# Mutating an antibody Fv against a Micromonospora acyl carrier protein

The starting design is an antibody Fv set against the helices and an adjoining loop of an acyl carrier protein from an unclassified Micromonospora. All structures and binding effects here are inferred by computation, not observed.

Target: MRMTITEEVQQQIAAVCEVGLEEIDLAARLSDLPHMDSLRFVELVAWARDRWQIDLRWNTLLDVQTGHAFVDLIEAARGRDLPEQRPHPSPDLRPGL

Starting design: VH: QVQLQESGAEVMKPGASVKISCKATGYSITDVVIEWMKQRPGGGLEYIGEIYQLYPSIYYNEKFKGKATFTADTSSNTAYMQLSSLTSEDSAVYYCARYDRSGSYWGQGTTLTVSS VL: DIELTQSPATLSVTPGDSVSLSCRASQSIRNFLHWYQQKSHEPPRLLIKYATQSLSGIPSRFSGSGSGTDFTLSINSVETEDFGMYFCGQPYGSTYTFGGGTKLEIK

Binder residues are marked HC (heavy chain) or LC (light chain), and unmarked residues belong to the target. Numbering is sequential along each chain, not by an antibody scheme.

CDR-H1 and CDR-H2 cover Trp58 and Asn59, while CDR-L3 runs along Arg57. CDR-H3, CDR-L2 and a framework lysine meet Asp63, and CDR-L1 lies on the helix spanning Asp72 to Ala76. Each variant is built on and compared with the best design so far, called the parent.

## HC Y59F + LC R30Q

HC Tyr59 rests against Arg57, and LC Arg30 forms salt bridges with Asp72 and Glu75. The predicted outcome is a large loss of binding, with no reliable pose. The mutations remove a hydroxyl and a positive charge, and their effects cannot be separated.

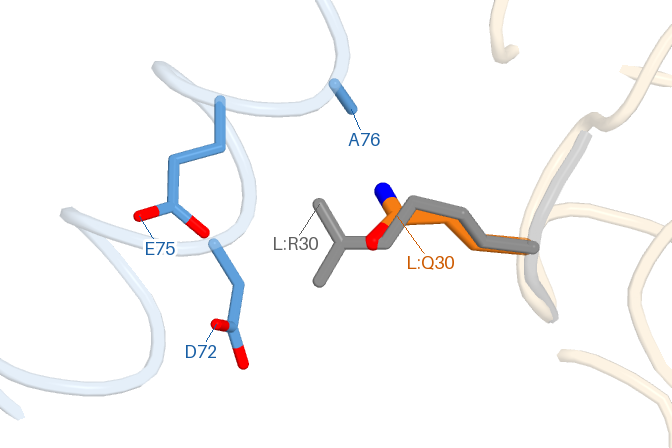
LC R30Q on the parent's pose near Asp72 and Glu75, with the old side chain gray, the new one orange and target residues blue. Each close-up shows one of several predicted models, with close polar atoms joined by dashes; the description keeps to bonds found in a majority of the models.

## HC V33Y + LC K49H

HC Val33 touches Trp58 and Leu62, and framework LC Lys49 pairs with Asp63. With these mutations, predicted affinity falls sharply and the placement becomes uncertain. Tyrosine may crowd the valine's site, while histidine is shorter than lysine and mostly uncharged.

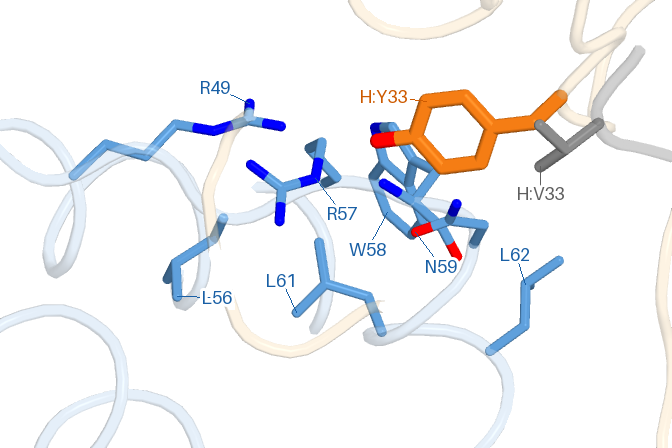
HC V33Y on the parent's pose near Trp58 and Leu62.

## HC Y99W + LC S94G

HC Tyr99 lies against Asn59 and hydrogen-bonds to Asp63, and the LC Ser94 backbone bonds to Arg57. The pair is likely a major setback, leaving no dependable model. Either the loss of the tyrosine hydroxyl or a looser CDR-L3 could be responsible.

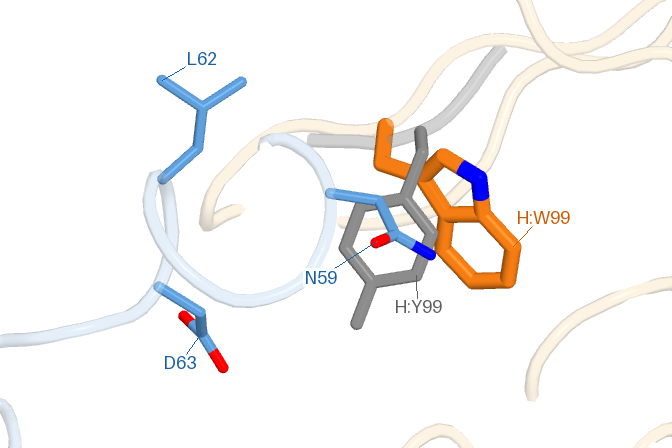
HC Y99W near Asn59 and Asp63.

## HC R101N

HC Arg101, in CDR-H3, hydrogen-bonds to the Leu62 backbone. Carrying asparagine, the binder is predicted to interact more weakly than the parent, and its pose is unresolved. The shorter side chain may not reach that backbone, though the cause remains uncertain.

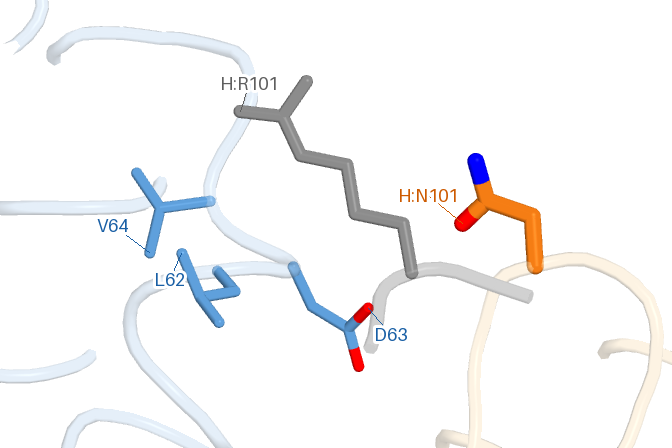
HC R101N near Leu62 and Asp63.

## HC Y59I + LC Y96S

HC Tyr59 rests against Arg57, while LC Tyr96 only grazes Asn59. Next to the parent, this variant is predicted to bind better, and it becomes the new parent.

HC Ile59 makes no lasting contact, but LC Ser96 hydrogen-bonds to Arg57. The pose shifts: HC Glu50 gives up Trp58 and gains a salt bridge with Arg57, HC Tyr55 bonds to Arg49, and LC Arg30 settles against Ala76. Removing two rings plausibly lets Arg57 reach polar partners, though neither mutation is tested alone.

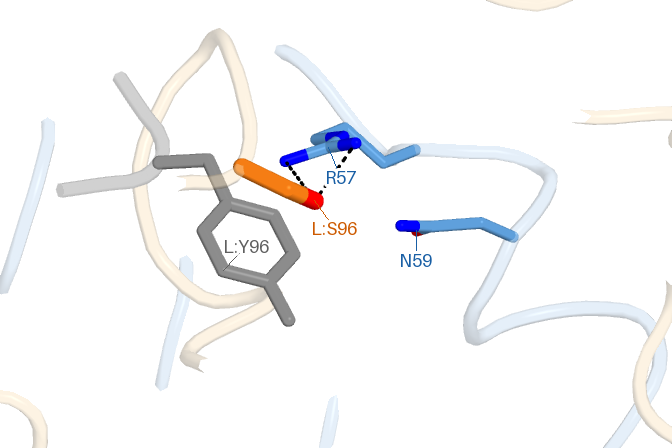
LC Y96S near Arg57 and Asn59.

## HC E50G + LC P91E

HC Glu50 now pairs with Arg57, while LC Pro91 touches Thr60 and bonds to Arg57 through its backbone. Under these mutations, the interface is expected to become much weaker, and no clear pose emerges. The new glutamate apparently cannot replace the old one and may itself suit the site poorly.

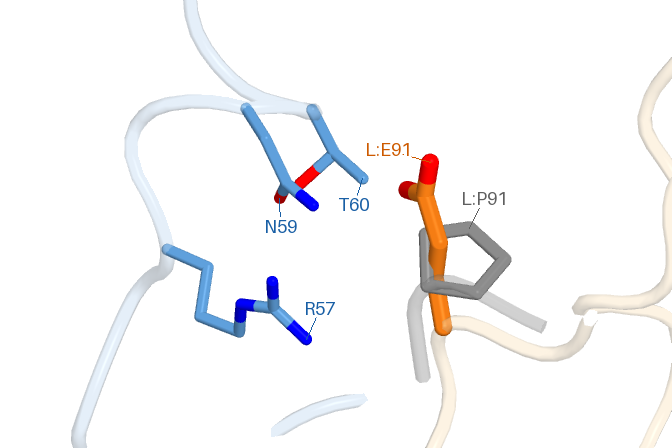
LC P91E on the parent's pose near Arg57 and Thr60.

## HC E50K + HC D100Y

HC Glu50 holds Arg57, whereas HC Asp100 merely brushes Asp63. The computed outcome is a large loss of binding, without a settled pose. Lysine would repel Arg57, although the added tyrosine may also contribute.

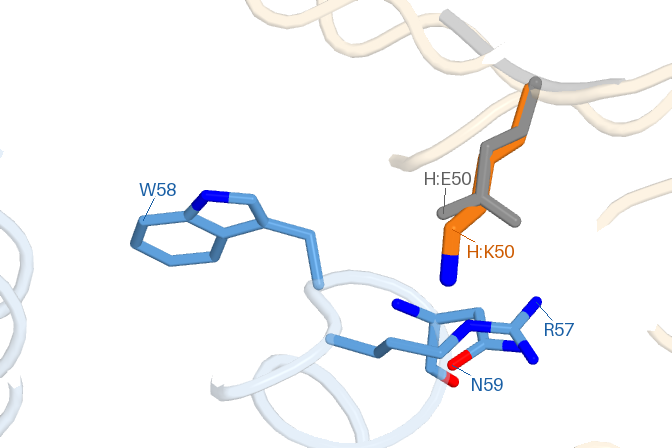
HC E50K on the parent's pose near Arg57.

## LC R30Y

LC Arg30 lies against Ala76 in this parent. After the mutation, predicted affinity holds, and the parent stays. The tyrosine touches His88 in the target's tail instead, perhaps trading one peripheral contact for another.

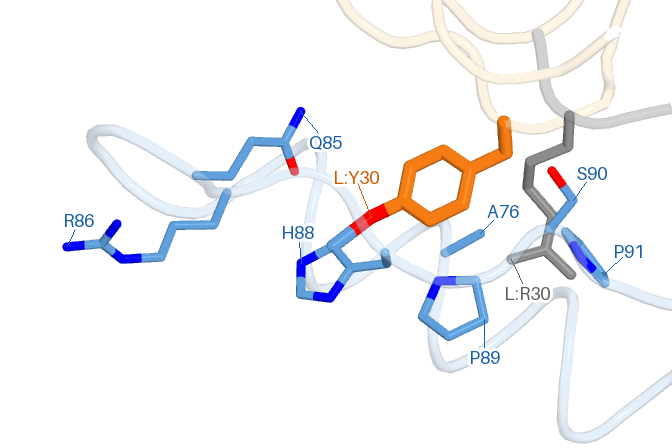
LC R30Y with Ala76 and His88.

## HC E35D

HC Glu35, in CDR-H1, hydrogen-bonds to Asn59. Shortening it is likely a setback. Aspartate keeps that bond and adds a salt bridge with Arg57, but the pose moves, breaking the bonds from HC Tyr55 to Arg49 and from HC Arg101 to the target backbone. Those losses may outweigh the gain.

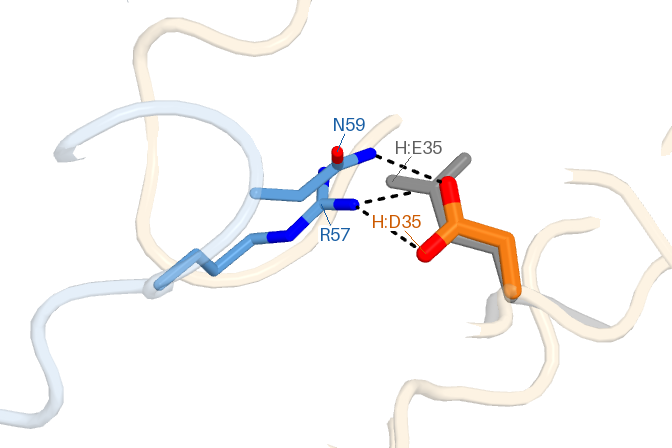
HC E35D near Arg57 and Asn59, with the parent laid onto the new pose.

## HC E50W + HC Y55E + LC P91L

HC Glu50 pairs with Arg57, HC Tyr55 covers Val42, Ala46, Arg49 and Trp58, and LC Pro91 touches Thr60. The variant's modelled interaction is far weaker than the parent's, with no trustworthy pose. It loses a salt bridge and puts charge on a largely nonpolar patch, but no single cause is isolated.

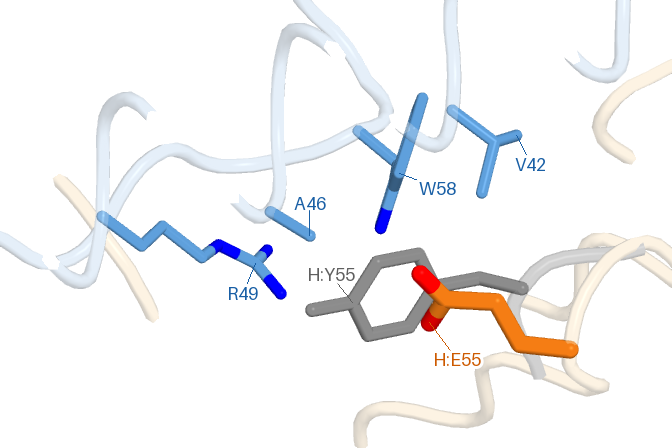
HC Y55E on the parent's pose near Val42, Arg49 and Trp58.

## HC V33F + LC K49Y

HC Val33 sits against Trp58 and Asn59, and LC Lys49 pairs with Asp63. This variant is predicted to bind far worse than the parent and cannot be placed reliably. As before, a ring at HC 33 accompanies loss of the lysine, so crowding and lost charge both remain possible causes.

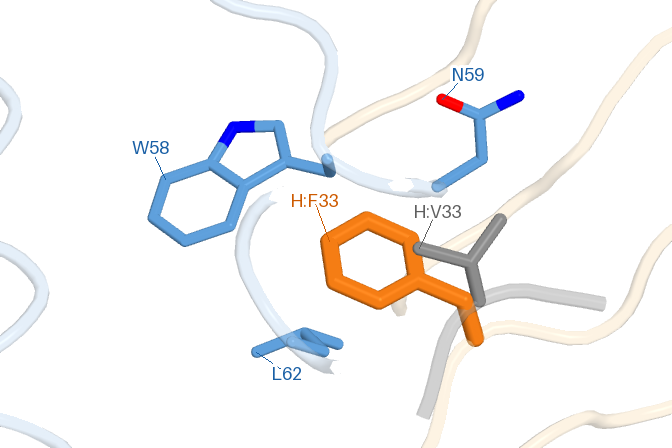
HC V33F on the parent's pose near Trp58 and Asn59.

## HC Y52N

HC Tyr52, in CDR-H2, lies against Trp58 and Leu62. With asparagine, the interface is expected to weaken greatly, and the pose is undefined. A small polar amide probably cannot cover these hydrophobic side chains as the ring does.

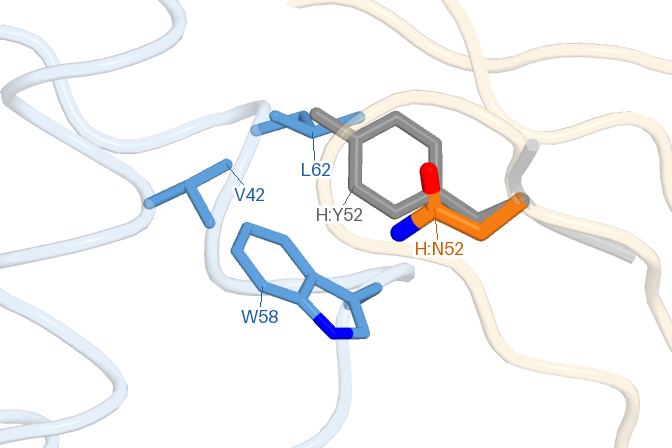
HC Y52N on the parent's pose near Trp58 and Leu62.

## HC R101S

HC Arg101 now bonds to the Leu62 and Val64 backbones and touches Asp63 and Gln65. The predicted outcome is no real change in binding, so the parent stays. Serine only skims Leu62 and Asp63, suggesting the arginine's bonds are dispensable here. The contacts do not explain why asparagine fared worse in the earlier parent.

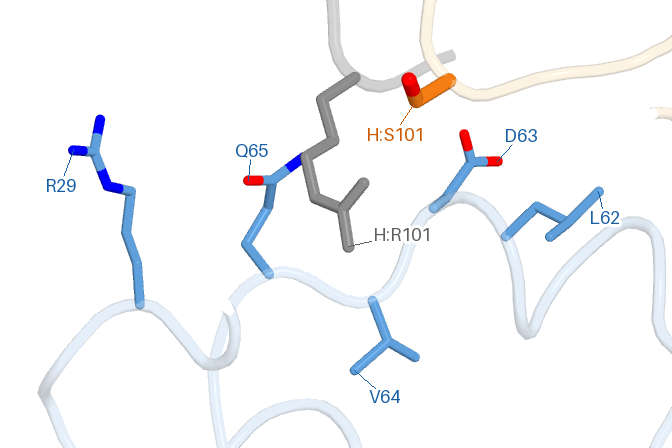
HC R101S near Leu62, Asp63 and Val64.

## LC T95Y

LC Thr95, in CDR-L3, makes only glancing contact with Arg57. With tyrosine, computed affinity is about the same, and the parent is kept. The ring is equally marginal, probably because it faces little target surface.

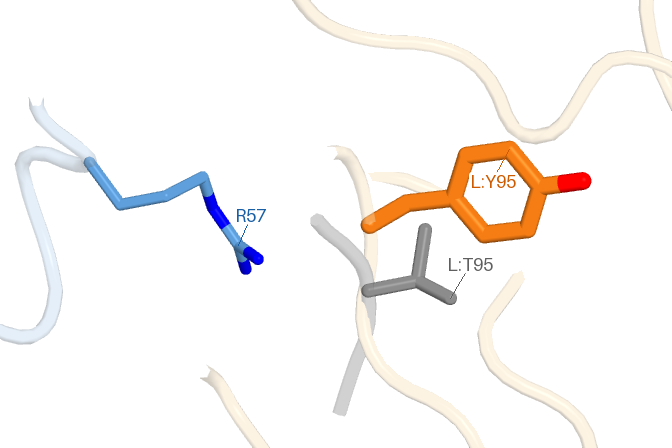
LC T95Y near Arg57.

## HC R101F

HC Arg101 lies along the stretch from Leu62 to Gln65. Phenylalanine is likely a major setback, giving no credible pose. Since serine is tolerated, a rigid ring at this polar edge is a likelier cause than the lost hydrogen bonds.

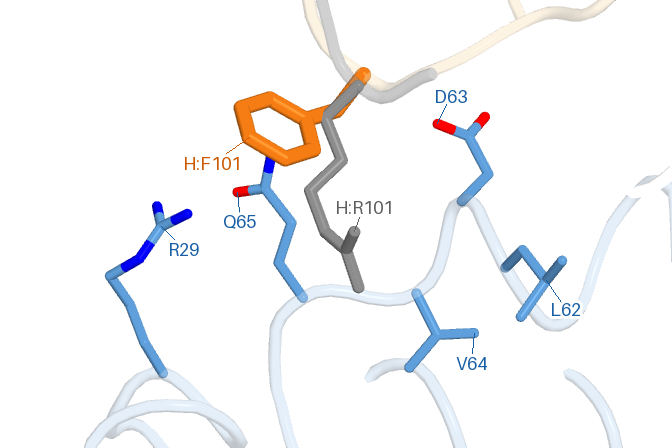
HC R101F on the parent's pose near Leu62, Asp63 and Gln65.

## HC R101W + LC K49N + LC P91H

HC Arg101 bonds to the target backbone, LC Lys49 pairs with Asp63, and LC Pro91 meets Arg57 and Thr60. The predicted interaction is far weaker than the parent's, and its geometry is unresolved. Tryptophan may repeat phenylalanine's problem, but the other two mutations could also contribute.

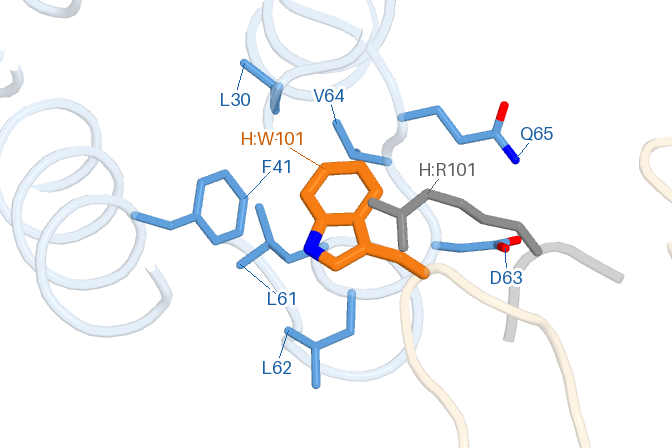
HC R101W on the parent's pose near Leu62, Asp63 and Val64.

## LC P91V

LC Pro91 touches Thr60 and bonds to Arg57 through its backbone. The valine variant is predicted to bind better and becomes the parent. In a shifted pose, LC Val91 keeps the Thr60 contact but loses the bond, so contacts do not explain the gain. Removing proline's constraint may let CDR-L3 settle while keeping a compact side chain.

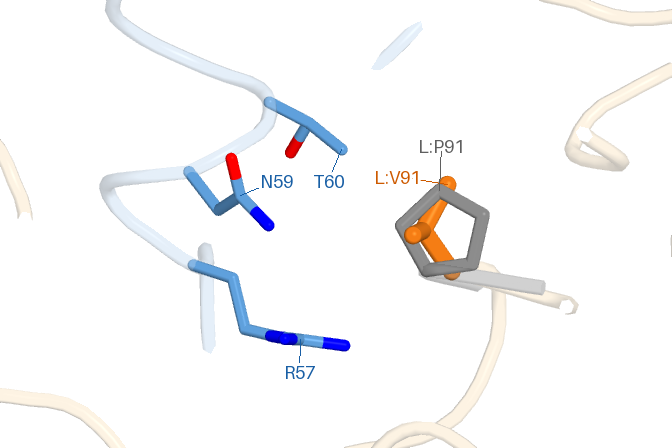
LC P91V near Arg57 and Thr60, with the parent laid onto the new pose.

## LC R30Y + LC Y92G + LC G93D

LC Arg30 touches Ala76, LC Tyr92 meets Arg80, and the LC Gly93 backbone bonds to Arg57. Under these mutations, the interface is expected to become much stronger, and all three are carried forward.

The pose shifts, and LC Tyr30 lies along Asp72, Glu75 and Ala76. LC Gly92 bonds backbone to backbone with Arg57 and also bonds to Thr60, while LC Asp93 rests against Leu56 and Ala77. LC Val91 leaves Thr60, and HC Tyr47 and HC Glu50 close against Arg57. Glycine may let the loop approach more closely. LC R30Y alone was neutral in an earlier parent, which points toward CDR-L3 without isolating either of its mutations.

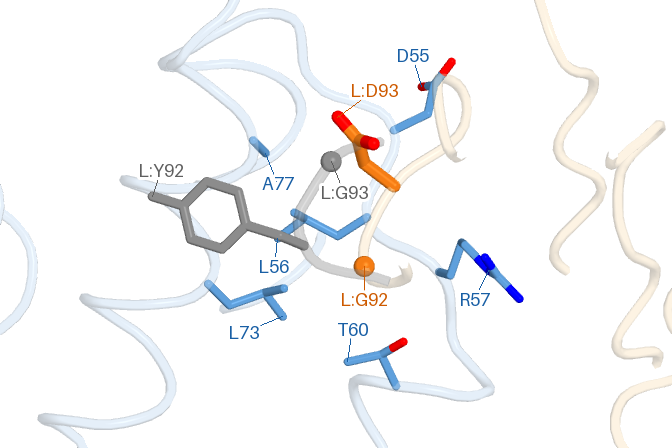
LC Y92G + LC G93D near Leu56, Arg57, Thr60 and Ala77, with the parent laid onto the new pose.

## The final design and what the target favors

The best design carries HC Y59I and LC R30Y + P91V + Y92G + G93D + Y96S. It has a confidently modelled interface and is predicted to bind far better than the start.

Final design: VH: QVQLQESGAEVMKPGASVKISCKATGYSITDVVIEWMKQRPGGGLEYIGEIYQLYPSIIYNEKFKGKATFTADTSSNTAYMQLSSLTSEDSAVYYCARYDRSGSYWGQGTTLTVSS VL: DIELTQSPATLSVTPGDSVSLSCRASQSIYNFLHWYQQKSHEPPRLLIKYATQSLSGIPSRFSGSGSGTDFTLSINSVETEDFGMYFCGQVGDSTSTFGGGTKLEIK

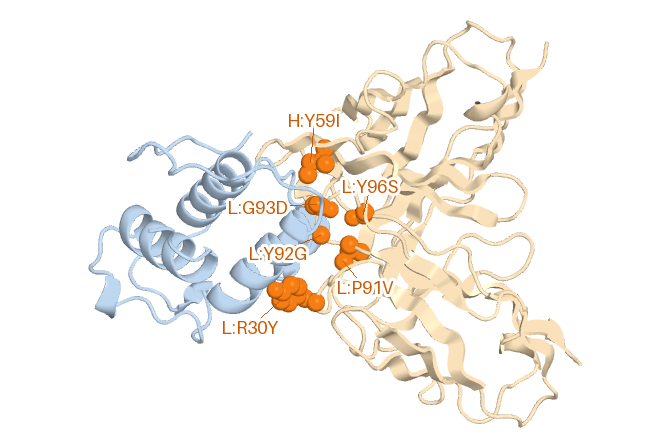
The final complex, with the target pale blue, the binder pale orange and side chains that differ from the start as orange spheres.

The predictions favor an interface centered on Arg57 and Asn59. Glutamates at HC 35 and HC 50 engage both, while HC Tyr47 and a small hydroxyl at LC 96 bond to Arg57. CDR-L3 does best with valine at LC 91 and, in combination, glycine and aspartate at LC 92 and LC 93, laying its backbone along Asp55 to Arg57.

The hydrophobic patch of Trp58, Leu62 and Val42 favors aromatic cover from HC Tyr52 and HC Tyr55, beside a compact HC Val33. Asp63 is met by the charge of LC Lys49 and the hydroxyl of LC Tyr50, and the Asp72 helix accepts rings at LC 30 and LC 32.

Single mutations argue against shortening HC Glu35, replacing HC Tyr52 with a small polar residue, or putting phenylalanine or asparagine at HC 101. Rings at HC 33, loss of HC Glu50 or LC Lys49, and larger residues at LC 91 also look unfavorable, though that evidence comes only from combined mutations.